# Mutating a minibinder against a cystatin domain-containing protein

The target is a cystatin domain-containing protein.

Target sequence: MMTCGGLGGSQTADSEVQGICDQMKGEFLKQSGVNASVFKAIEYKTQVVAGTNYFIKVHLGGDKYAHIRVYQSLPHAGSKLRLDRFQVDKTKDDKVDHF

Starting binder sequence: MSEEEIIEIVEDYFNENEDFSDDPKLLIRLVLKIIKKVIKKSGGDKSNLIFLRNLLLEALDNIEKNLPKEQKKKIKKEIKFLKKFLKNLA

Predicted complex (target, then binder):
């Protein structure tokens, strides 16, 4: 059974989280193979580890949504972003959570 | 010892112990284990210890900033203790 310690509550996406999504868009589209007319962050949760895991709900256009998991390292480690996992075929009603 | 090696040790220990936010004593043990490992691998090199100190202080600030309020309450004393301890390291 997996523990999800350090997982925060749902938050509405802001410009900072949209910036994270913008940096991950290319890699996400390449790996997932989905078509997207937009790439708009809707909501997210964070999980504190050494850096931070972001679990972000992204609108892809029309009825299409995805959830992405992005790790951001600490400033002393370069504040680097890494796309770790994603879930495609999500819906408007699917709430983002730890995965 | 390189900065990348120190970063990797810190990230690996925290990733392997994700439940530290629910167990205040685990956080203390985790940080002490990291420090012990870096001292052993670096031979006590001063610059490596300064880098480790700064990285761990930054990790604790990140935890304090982003931990949910209920979990933060449970671990606040341990974070304060560890910050004070780390400021005297090196």
């Amino acid at each position: 059974m997996m523990t999800c310690g350090g997982l925060g509550g749902s938050q509405t996406a802001d410009s900072e989280v949209q910036g994270i999504c913008d940096q991950m868009k290319g890699e996400f589209l390449k790996q997932s193979g989905v078509n997207a007319s937009v790439f708009k962050a809707i909501e997210y949760k964070t999980q504190v580890v050494a850096g931070t895991n972001y679990f972000i709900k992204v609108h892809l256009g029309g009825d299409k949504y995805a959830h992405i998991r992005v790790y951001q390292s600490l400033p002393h480690a370069g504040s680097k972003l890494r796309l770790d996992r994603f879930q495609v075929d999500k819906t408007k009603d699917d709430k983002v959570d730890h995965f | 010892m390189s900065e990348e090696e120190i970063i990797e040790i810190v990230e690996d220990y925290f990733n392997e112990n994700e439940d530290f936010s629910d167990d205040p004593k685990l956080l203390i043990r985790l940080v002490l284990k990291i420090i012990k490992k870096v001292i052993k691998k670096s031979g006590g090199d001063k610059s490596n210890l300064i880098f480790l100190r700064n990285l761990l202080l930054e990790a604790l600030d990140n935890i304090e900033k982003n931990l949910p309020k209920e979990q933060k309450k449970k671990i606040k004393k341990e974070i304060k203790f560890l910050k004070k301890f780390l400021k005297n390291l090196a």

The structures and binding effects described here all come from computation, and none has been measured.

## Asn62His

Asn62His, in the binder's fourth helix, is predicted to strengthen binding over the starting design. The asparagine hydrogen-bonds to the target's Thr52 and the backbone of Ala50 and Gly51, and rests against Leu74. Histidine gives up the Ala50 bond, keeps the rest and also lies against Gly51, so its flat ring may fit this loop better.

Elsewhere, binder Glu18 gains a salt bridge to target Arg69 and a hydrogen bond to His98, while binder Phe14, Asn54 and Leu55 lose contacts. The benefit may therefore not be purely local. This variant becomes the current lead.

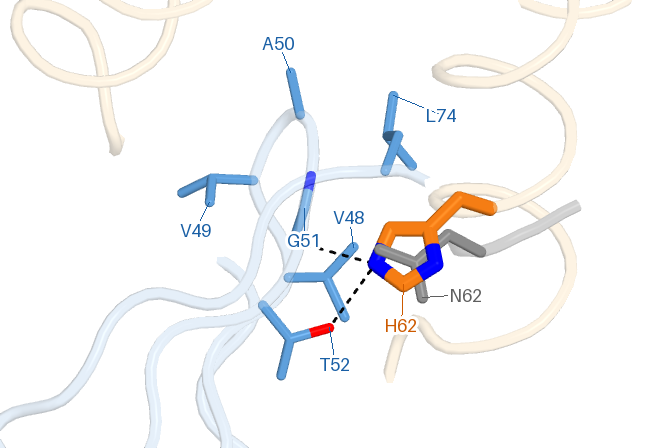
Asn62His, with the old side chain in gray, the new one in orange, and target residues including Ala50, Gly51, Thr52 and Leu74 in blue. Dashes in these pictures mark polar contacts in a single prediction; only those that persist from model to model count as bonds in the text.

## Asn54His

Asn54His, earlier in the same helix, leaves predicted binding about where it was. Both side chains only graze the target's His76, so the ring appears to find nothing new to hold. The current lead keeps Asn54.

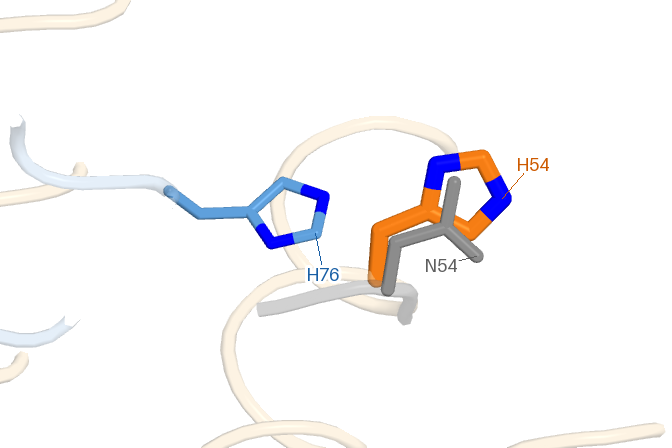
Asn54His beside target His76.

## Glu18Leu

In the second helix, Glu18Leu is predicted to weaken binding. Glutamate hydrogen-bonds to the target's Gln47 and His98 and pairs with the positive charge of Arg69. Leucine can do neither and merely brushes target Cys4 and Gly5, while nearby binder residues Phe20 and Ser21 lose their contacts too. This patch seems to need a polar partner, and the mutation is dropped.

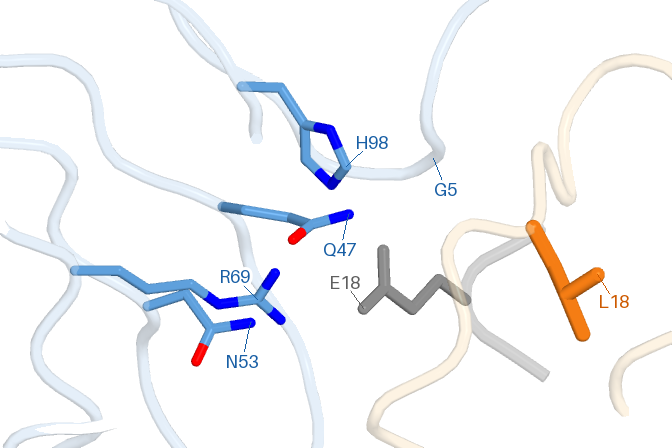
Glu18Leu with target Gly5, Gln47, Arg69 and His98.

## Ala59Tyr

Ala59Tyr, in the fourth helix, is predicted to weaken binding relative to the current lead. Tyrosine sits against target Ala50 just as alanine does, gaining no new partner for its bulk. Binder Asn54 and Leu55 pick up target His76, but binder Glu18 loses its links to Arg69 and His98, and binder Phe20 leaves target Val49. The large ring may be shifting how the binder sits. Ala59 stays.

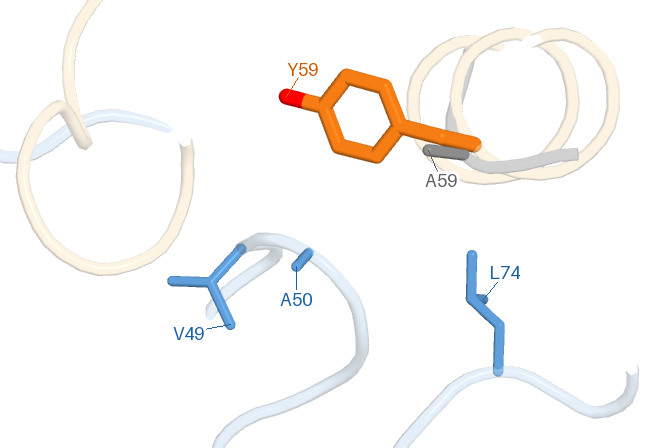
Ala59Tyr near target Val49, Ala50 and Leu74.

## His62Gln

His62Gln is predicted to weaken binding sharply. Histidine engages the target's Gly51, Thr52 and Leu74, but with glutamine the binder cannot be placed reliably on the target, so there are no new contacts to explain the drop. Since asparagine, also an amide, is workable here, length and shape may matter as much as the ability to hydrogen-bond. His62 is retained.

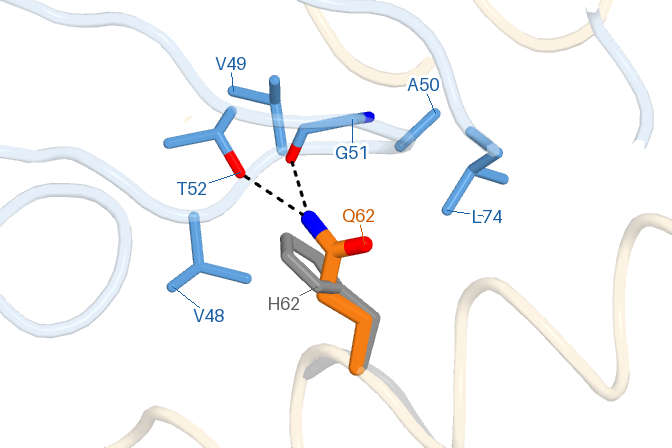
His62Gln with target Val48 through Thr52 and Leu74.

## Asn15Phe

In the first helix, Asn15Phe is predicted to strengthen binding. Asparagine hardly reaches the target's Val49 and Arg82, whereas phenylalanine settles against Val49 and Tyr71, both natural partners for a nonpolar ring. Binder Leu55 also gains contact with target Leu74 and His76. Filling an underused space plausibly explains the gain, and the current lead now carries Phe15 alongside His62.

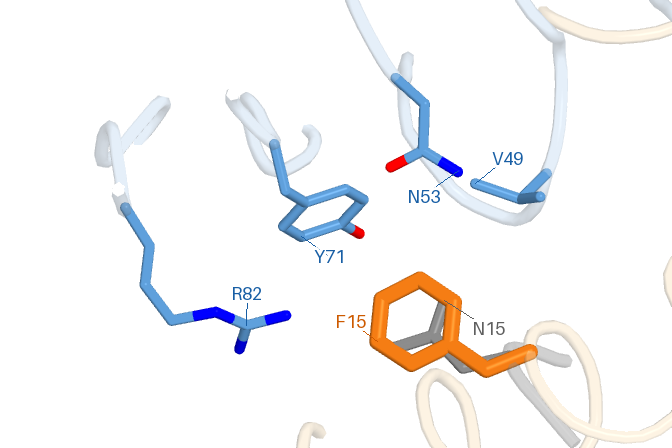
Asn15Phe among target Val49, Asn53, Tyr71 and Arg82.

## Phe15Gln + Asp19Glu

Together, Phe15Gln + Asp19Glu are predicted to strengthen binding further. Gln15 gives up target Tyr71 but stays against Val49, and its amide adds hydrogen bonds to Asn53 and Arg69. Position 19, in the second helix, remains peripheral: aspartate skims target Thr3 and Gly5, and glutamate skims only Thr3. Binder Ala59 also gains contact with target Ala50, while binder Leu55 loses target His76.

The new hydrogen bonds are an appealing explanation, but neither mutation is tested alone, so the credit belongs to the pair. Both join His62 in the current lead.

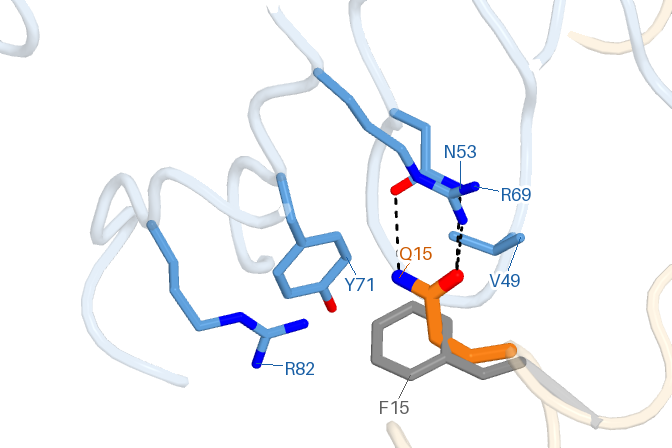
Phe15Gln with target Val49, Asn53, Arg69 and Tyr71.

## Glu58Leu

Glu58Leu, in the fourth helix, is predicted to weaken binding. Glutamate lies along the target's Leu74, Pro75 and His76 and hydrogen-bonds to both the backbone and side chain of His76. Leucine still touches His76 but loses the rest. Binder Gln15 also slips off target Val49, and a new contact between binder Asn66 and target Val48 apparently does not compensate. The carboxylate probably helps fix this helix in place, and Glu58 is kept.

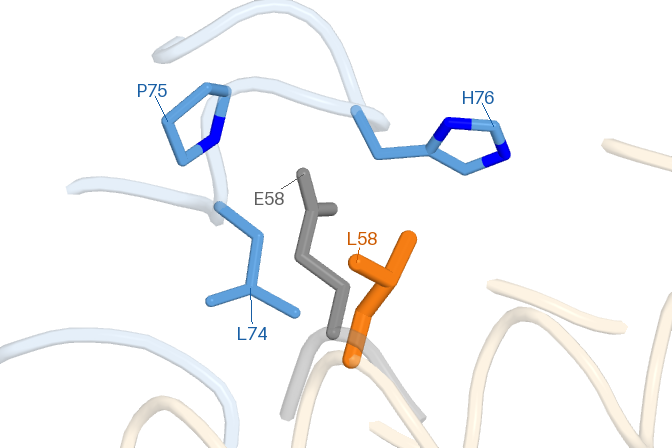
Glu58Leu alongside target Leu74, Pro75 and His76.

## Glu11Tyr

The first-helix mutation Glu11Tyr is predicted to weaken binding greatly. Glutamate rests against target Tyr71 and hydrogen-bonds to it. Tyrosine keeps the contact but trades that bond for bonds to target Arg82 and Asp84.

Locally this looks reasonable, and binder Phe51, Leu55 and Asn66 even gain contacts. However, binder Phe14 and Gln15 both come away from target Val49, and binder Glu58 loses its bond to the side chain of target His76. The larger residue may displace more valuable interactions than it adds, though the contacts do not fully explain so large a loss. The current lead is unchanged.

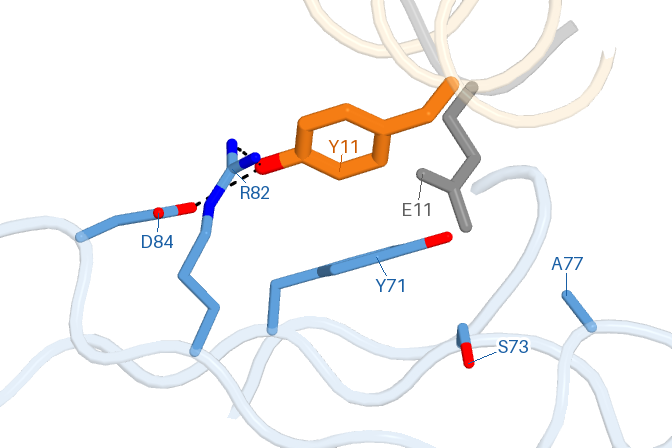
Glu11Tyr with target Tyr71, Arg82 and Asp84.

## Gln71Arg

Predicted binding holds roughly steady with Gln71Arg, in the binder's fifth helix. Glutamine hydrogen-bonds to the backbone of target Gly6, while arginine makes only glancing contact with Thr3. That bond seems dispensable in this setting, but with nothing gained, Gln71 stays.

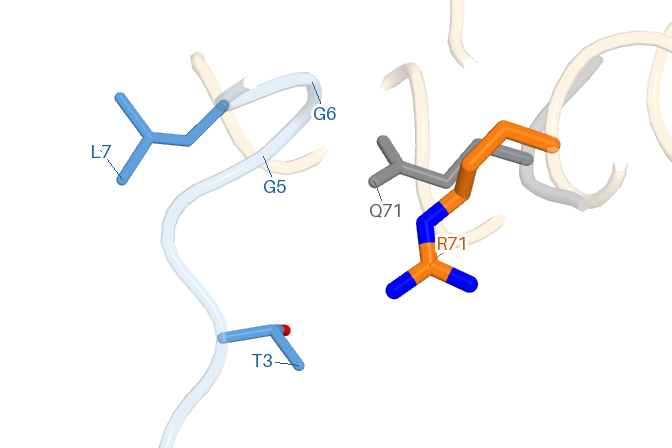
Gln71Arg near target Thr3, Gly5, Gly6 and Leu7.

## Glu18Asp + Asn48Ala

Glu18Asp + Asn48Ala makes little difference to predicted binding. In the current lead, Glu18 hydrogen-bonds to target Gln47 and His98. The shorter aspartate loses His98 but keeps its bond to Gln47 and nestles against that residue. Binder position 48, in the fourth helix, has no consistent target contact as either asparagine or alanine. Neither mutation is carried forward.

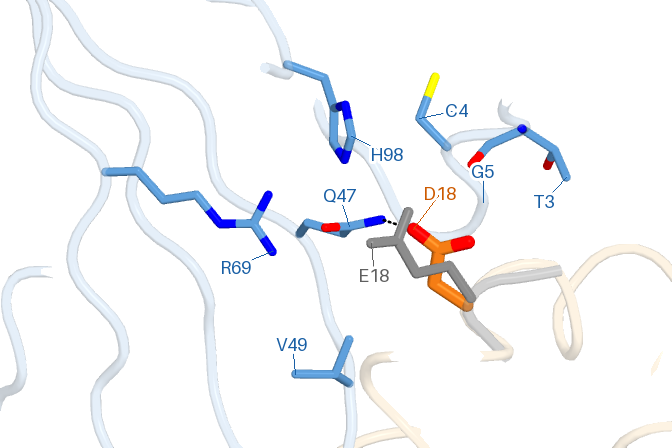
Glu18Asp, from the paired variant, with target Gln47, Arg69 and His98.

## Glu18Asp

On its own, Glu18Asp is also predicted to leave binding about the same. Aspartate again bonds to target Gln47 and loses His98, this time touching Thr3. Set beside the leucine result, this suggests that an acidic group able to reach Gln47 matters more than exact side-chain length. The current lead keeps Glu18.

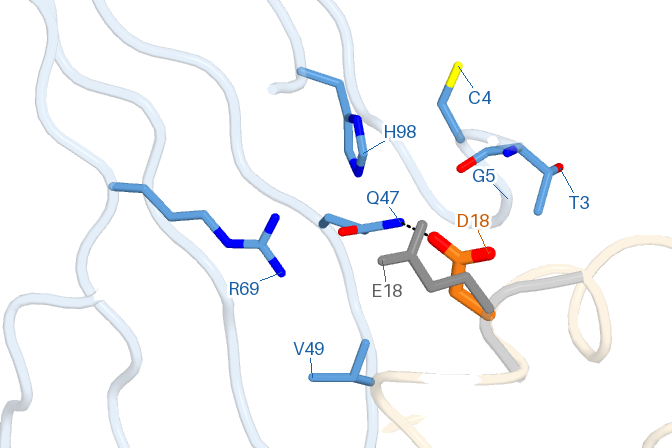
Glu18Asp with target Thr3, Gln47, Arg69 and His98.

## Asn66Tyr

Asn66Tyr, at the end of the fourth helix, has no clear effect on predicted binding. Tyrosine, like asparagine, only skirts target Val48, and binder Phe14 loses contact with target Val49. The extra surface seems to go unused, and the variant is set aside.

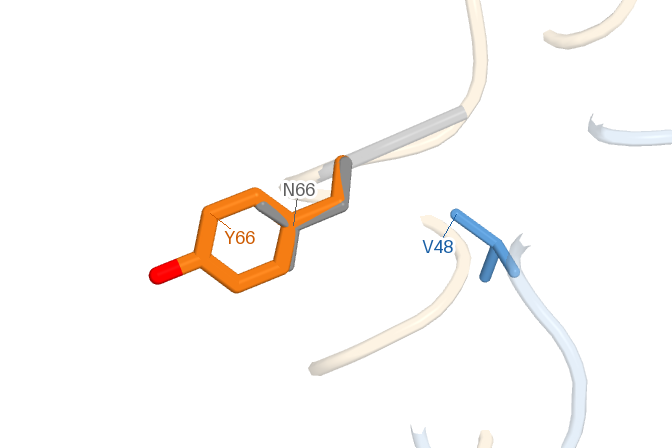
Asn66Tyr beside target Val48.

## Ala59Leu

Ala59Leu is predicted to weaken binding. Leucine keeps alanine's contact with target Ala50 and reaches Leu74 as well. Yet binder Phe14 and Gln15 lose target Val49, and Gln15 also loses its hydrogen bond to target Asn53. As with tyrosine, bulk at position 59 comes with losses elsewhere, suggesting that a small residue lets the binder seat closely. Alanine remains.

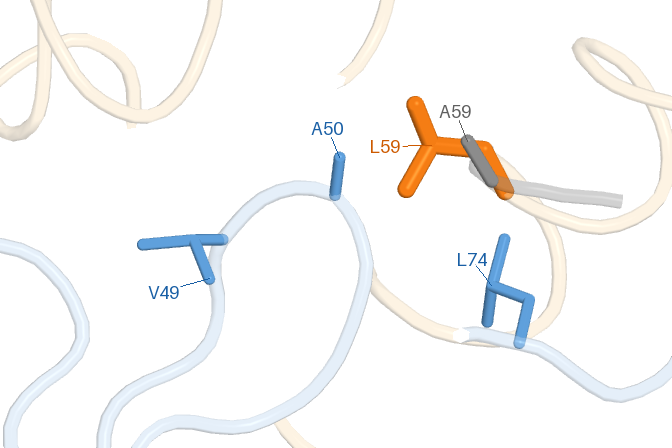
Ala59Leu with target Val49, Ala50 and Leu74.

## Leu55Gln

With Leu55Gln, also in the fourth helix, predicted binding is essentially unchanged. Leucine lies at the fringe of target Leu74, His76 and Ala77, while glutamine touches His76 and hydrogen-bonds to it. Binder Phe51 reaches that histidine too, but binder Glu58 loses its bond to the ring, and binder Phe14 leaves target Val49. The gains and losses may simply cancel, and Leu55 stays.

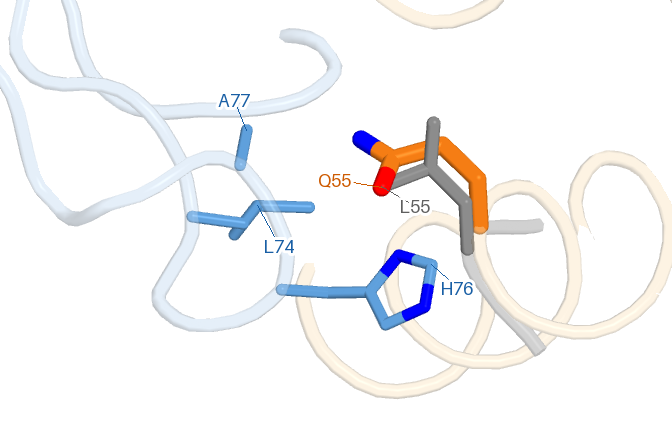
Leu55Gln near target Leu74, His76 and Ala77.

## Glu58Leu + Gln71Arg

Combining Glu58Leu + Gln71Arg is predicted to weaken binding by a large margin. Leu58 again touches target His76 without glutamate's hydrogen bonds or its contacts with Leu74 and Pro75. Binder Arg71 loses the backbone bond to target Gly6 and only brushes Cys4 through Gly6, and binder Gln15 leaves target Val49.

The pair fares worse than either mutation alone, so the Gly6 bond may matter more once the hold on His76 is loosened. Neither mutation is adopted.

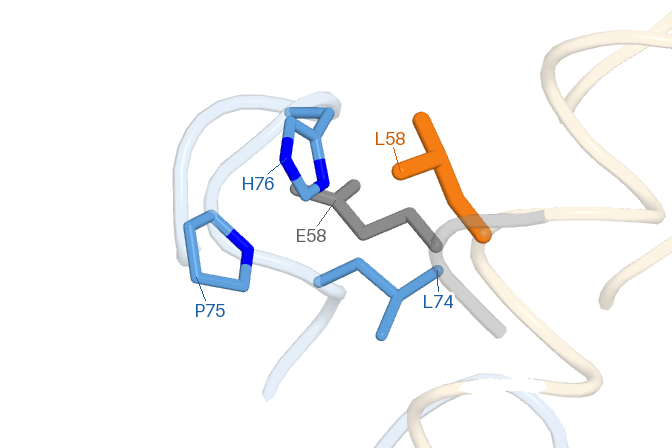
Glu58Leu, from the paired variant, with target Leu74, Pro75 and His76.

## Asn15Gln + Asp19Glu + Asn62His

The best design overall carries Asn15Gln + Asp19Glu + Asn62His. It is predicted to bind far more strongly than the starting design, and its interface is modelled with confidence.

Final binder sequence: MSEEEIIEIVEDYFQENEEFSDDPKLLIRLVLKIIKKVIKKSGGDKSNLIFLRNLLLEALDHIEKNLPKEQKKKIKKEIKFLKKFLKNLA

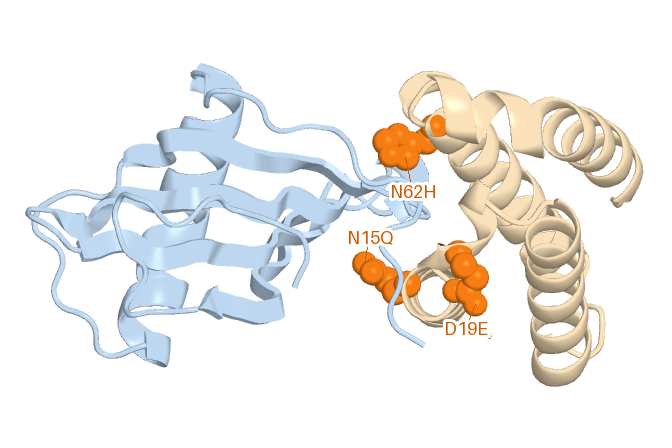
The whole final complex, with the target in pale blue, the binder in pale orange and the side chains changed by Asn15Gln + Asp19Glu + Asn62His as orange spheres.

## What this target wants from a binder

The predictions favor a close fit around the target's Val48 to Thr52 stretch. Binder Phe14, Phe20 and Ile63 supply nonpolar surface there, position 59 does best as a small alanine, and position 62 prefers histidine, which both rests against the loop and hydrogen-bonds to it.

Around that center, they favor polar side chains with specific partners. Binder Glu11 bonds to target Tyr71, binder Glu58 to target His76, and either glutamate or aspartate at position 18 to target Gln47. Binder Gln15, favored together with Glu19, touches the target's Val49 while bonding to Asn53 and Arg69.

The substitutions tried at binder positions 48, 54, 55, 66 and 71 offer no predicted gain. The predictions argue against leucine at 18 or 58, bulky residues at 59, tyrosine at 11 and glutamine at 62. Here, a side chain that adds contacts of its own can still be a poor trade if it disturbs those the binder already has.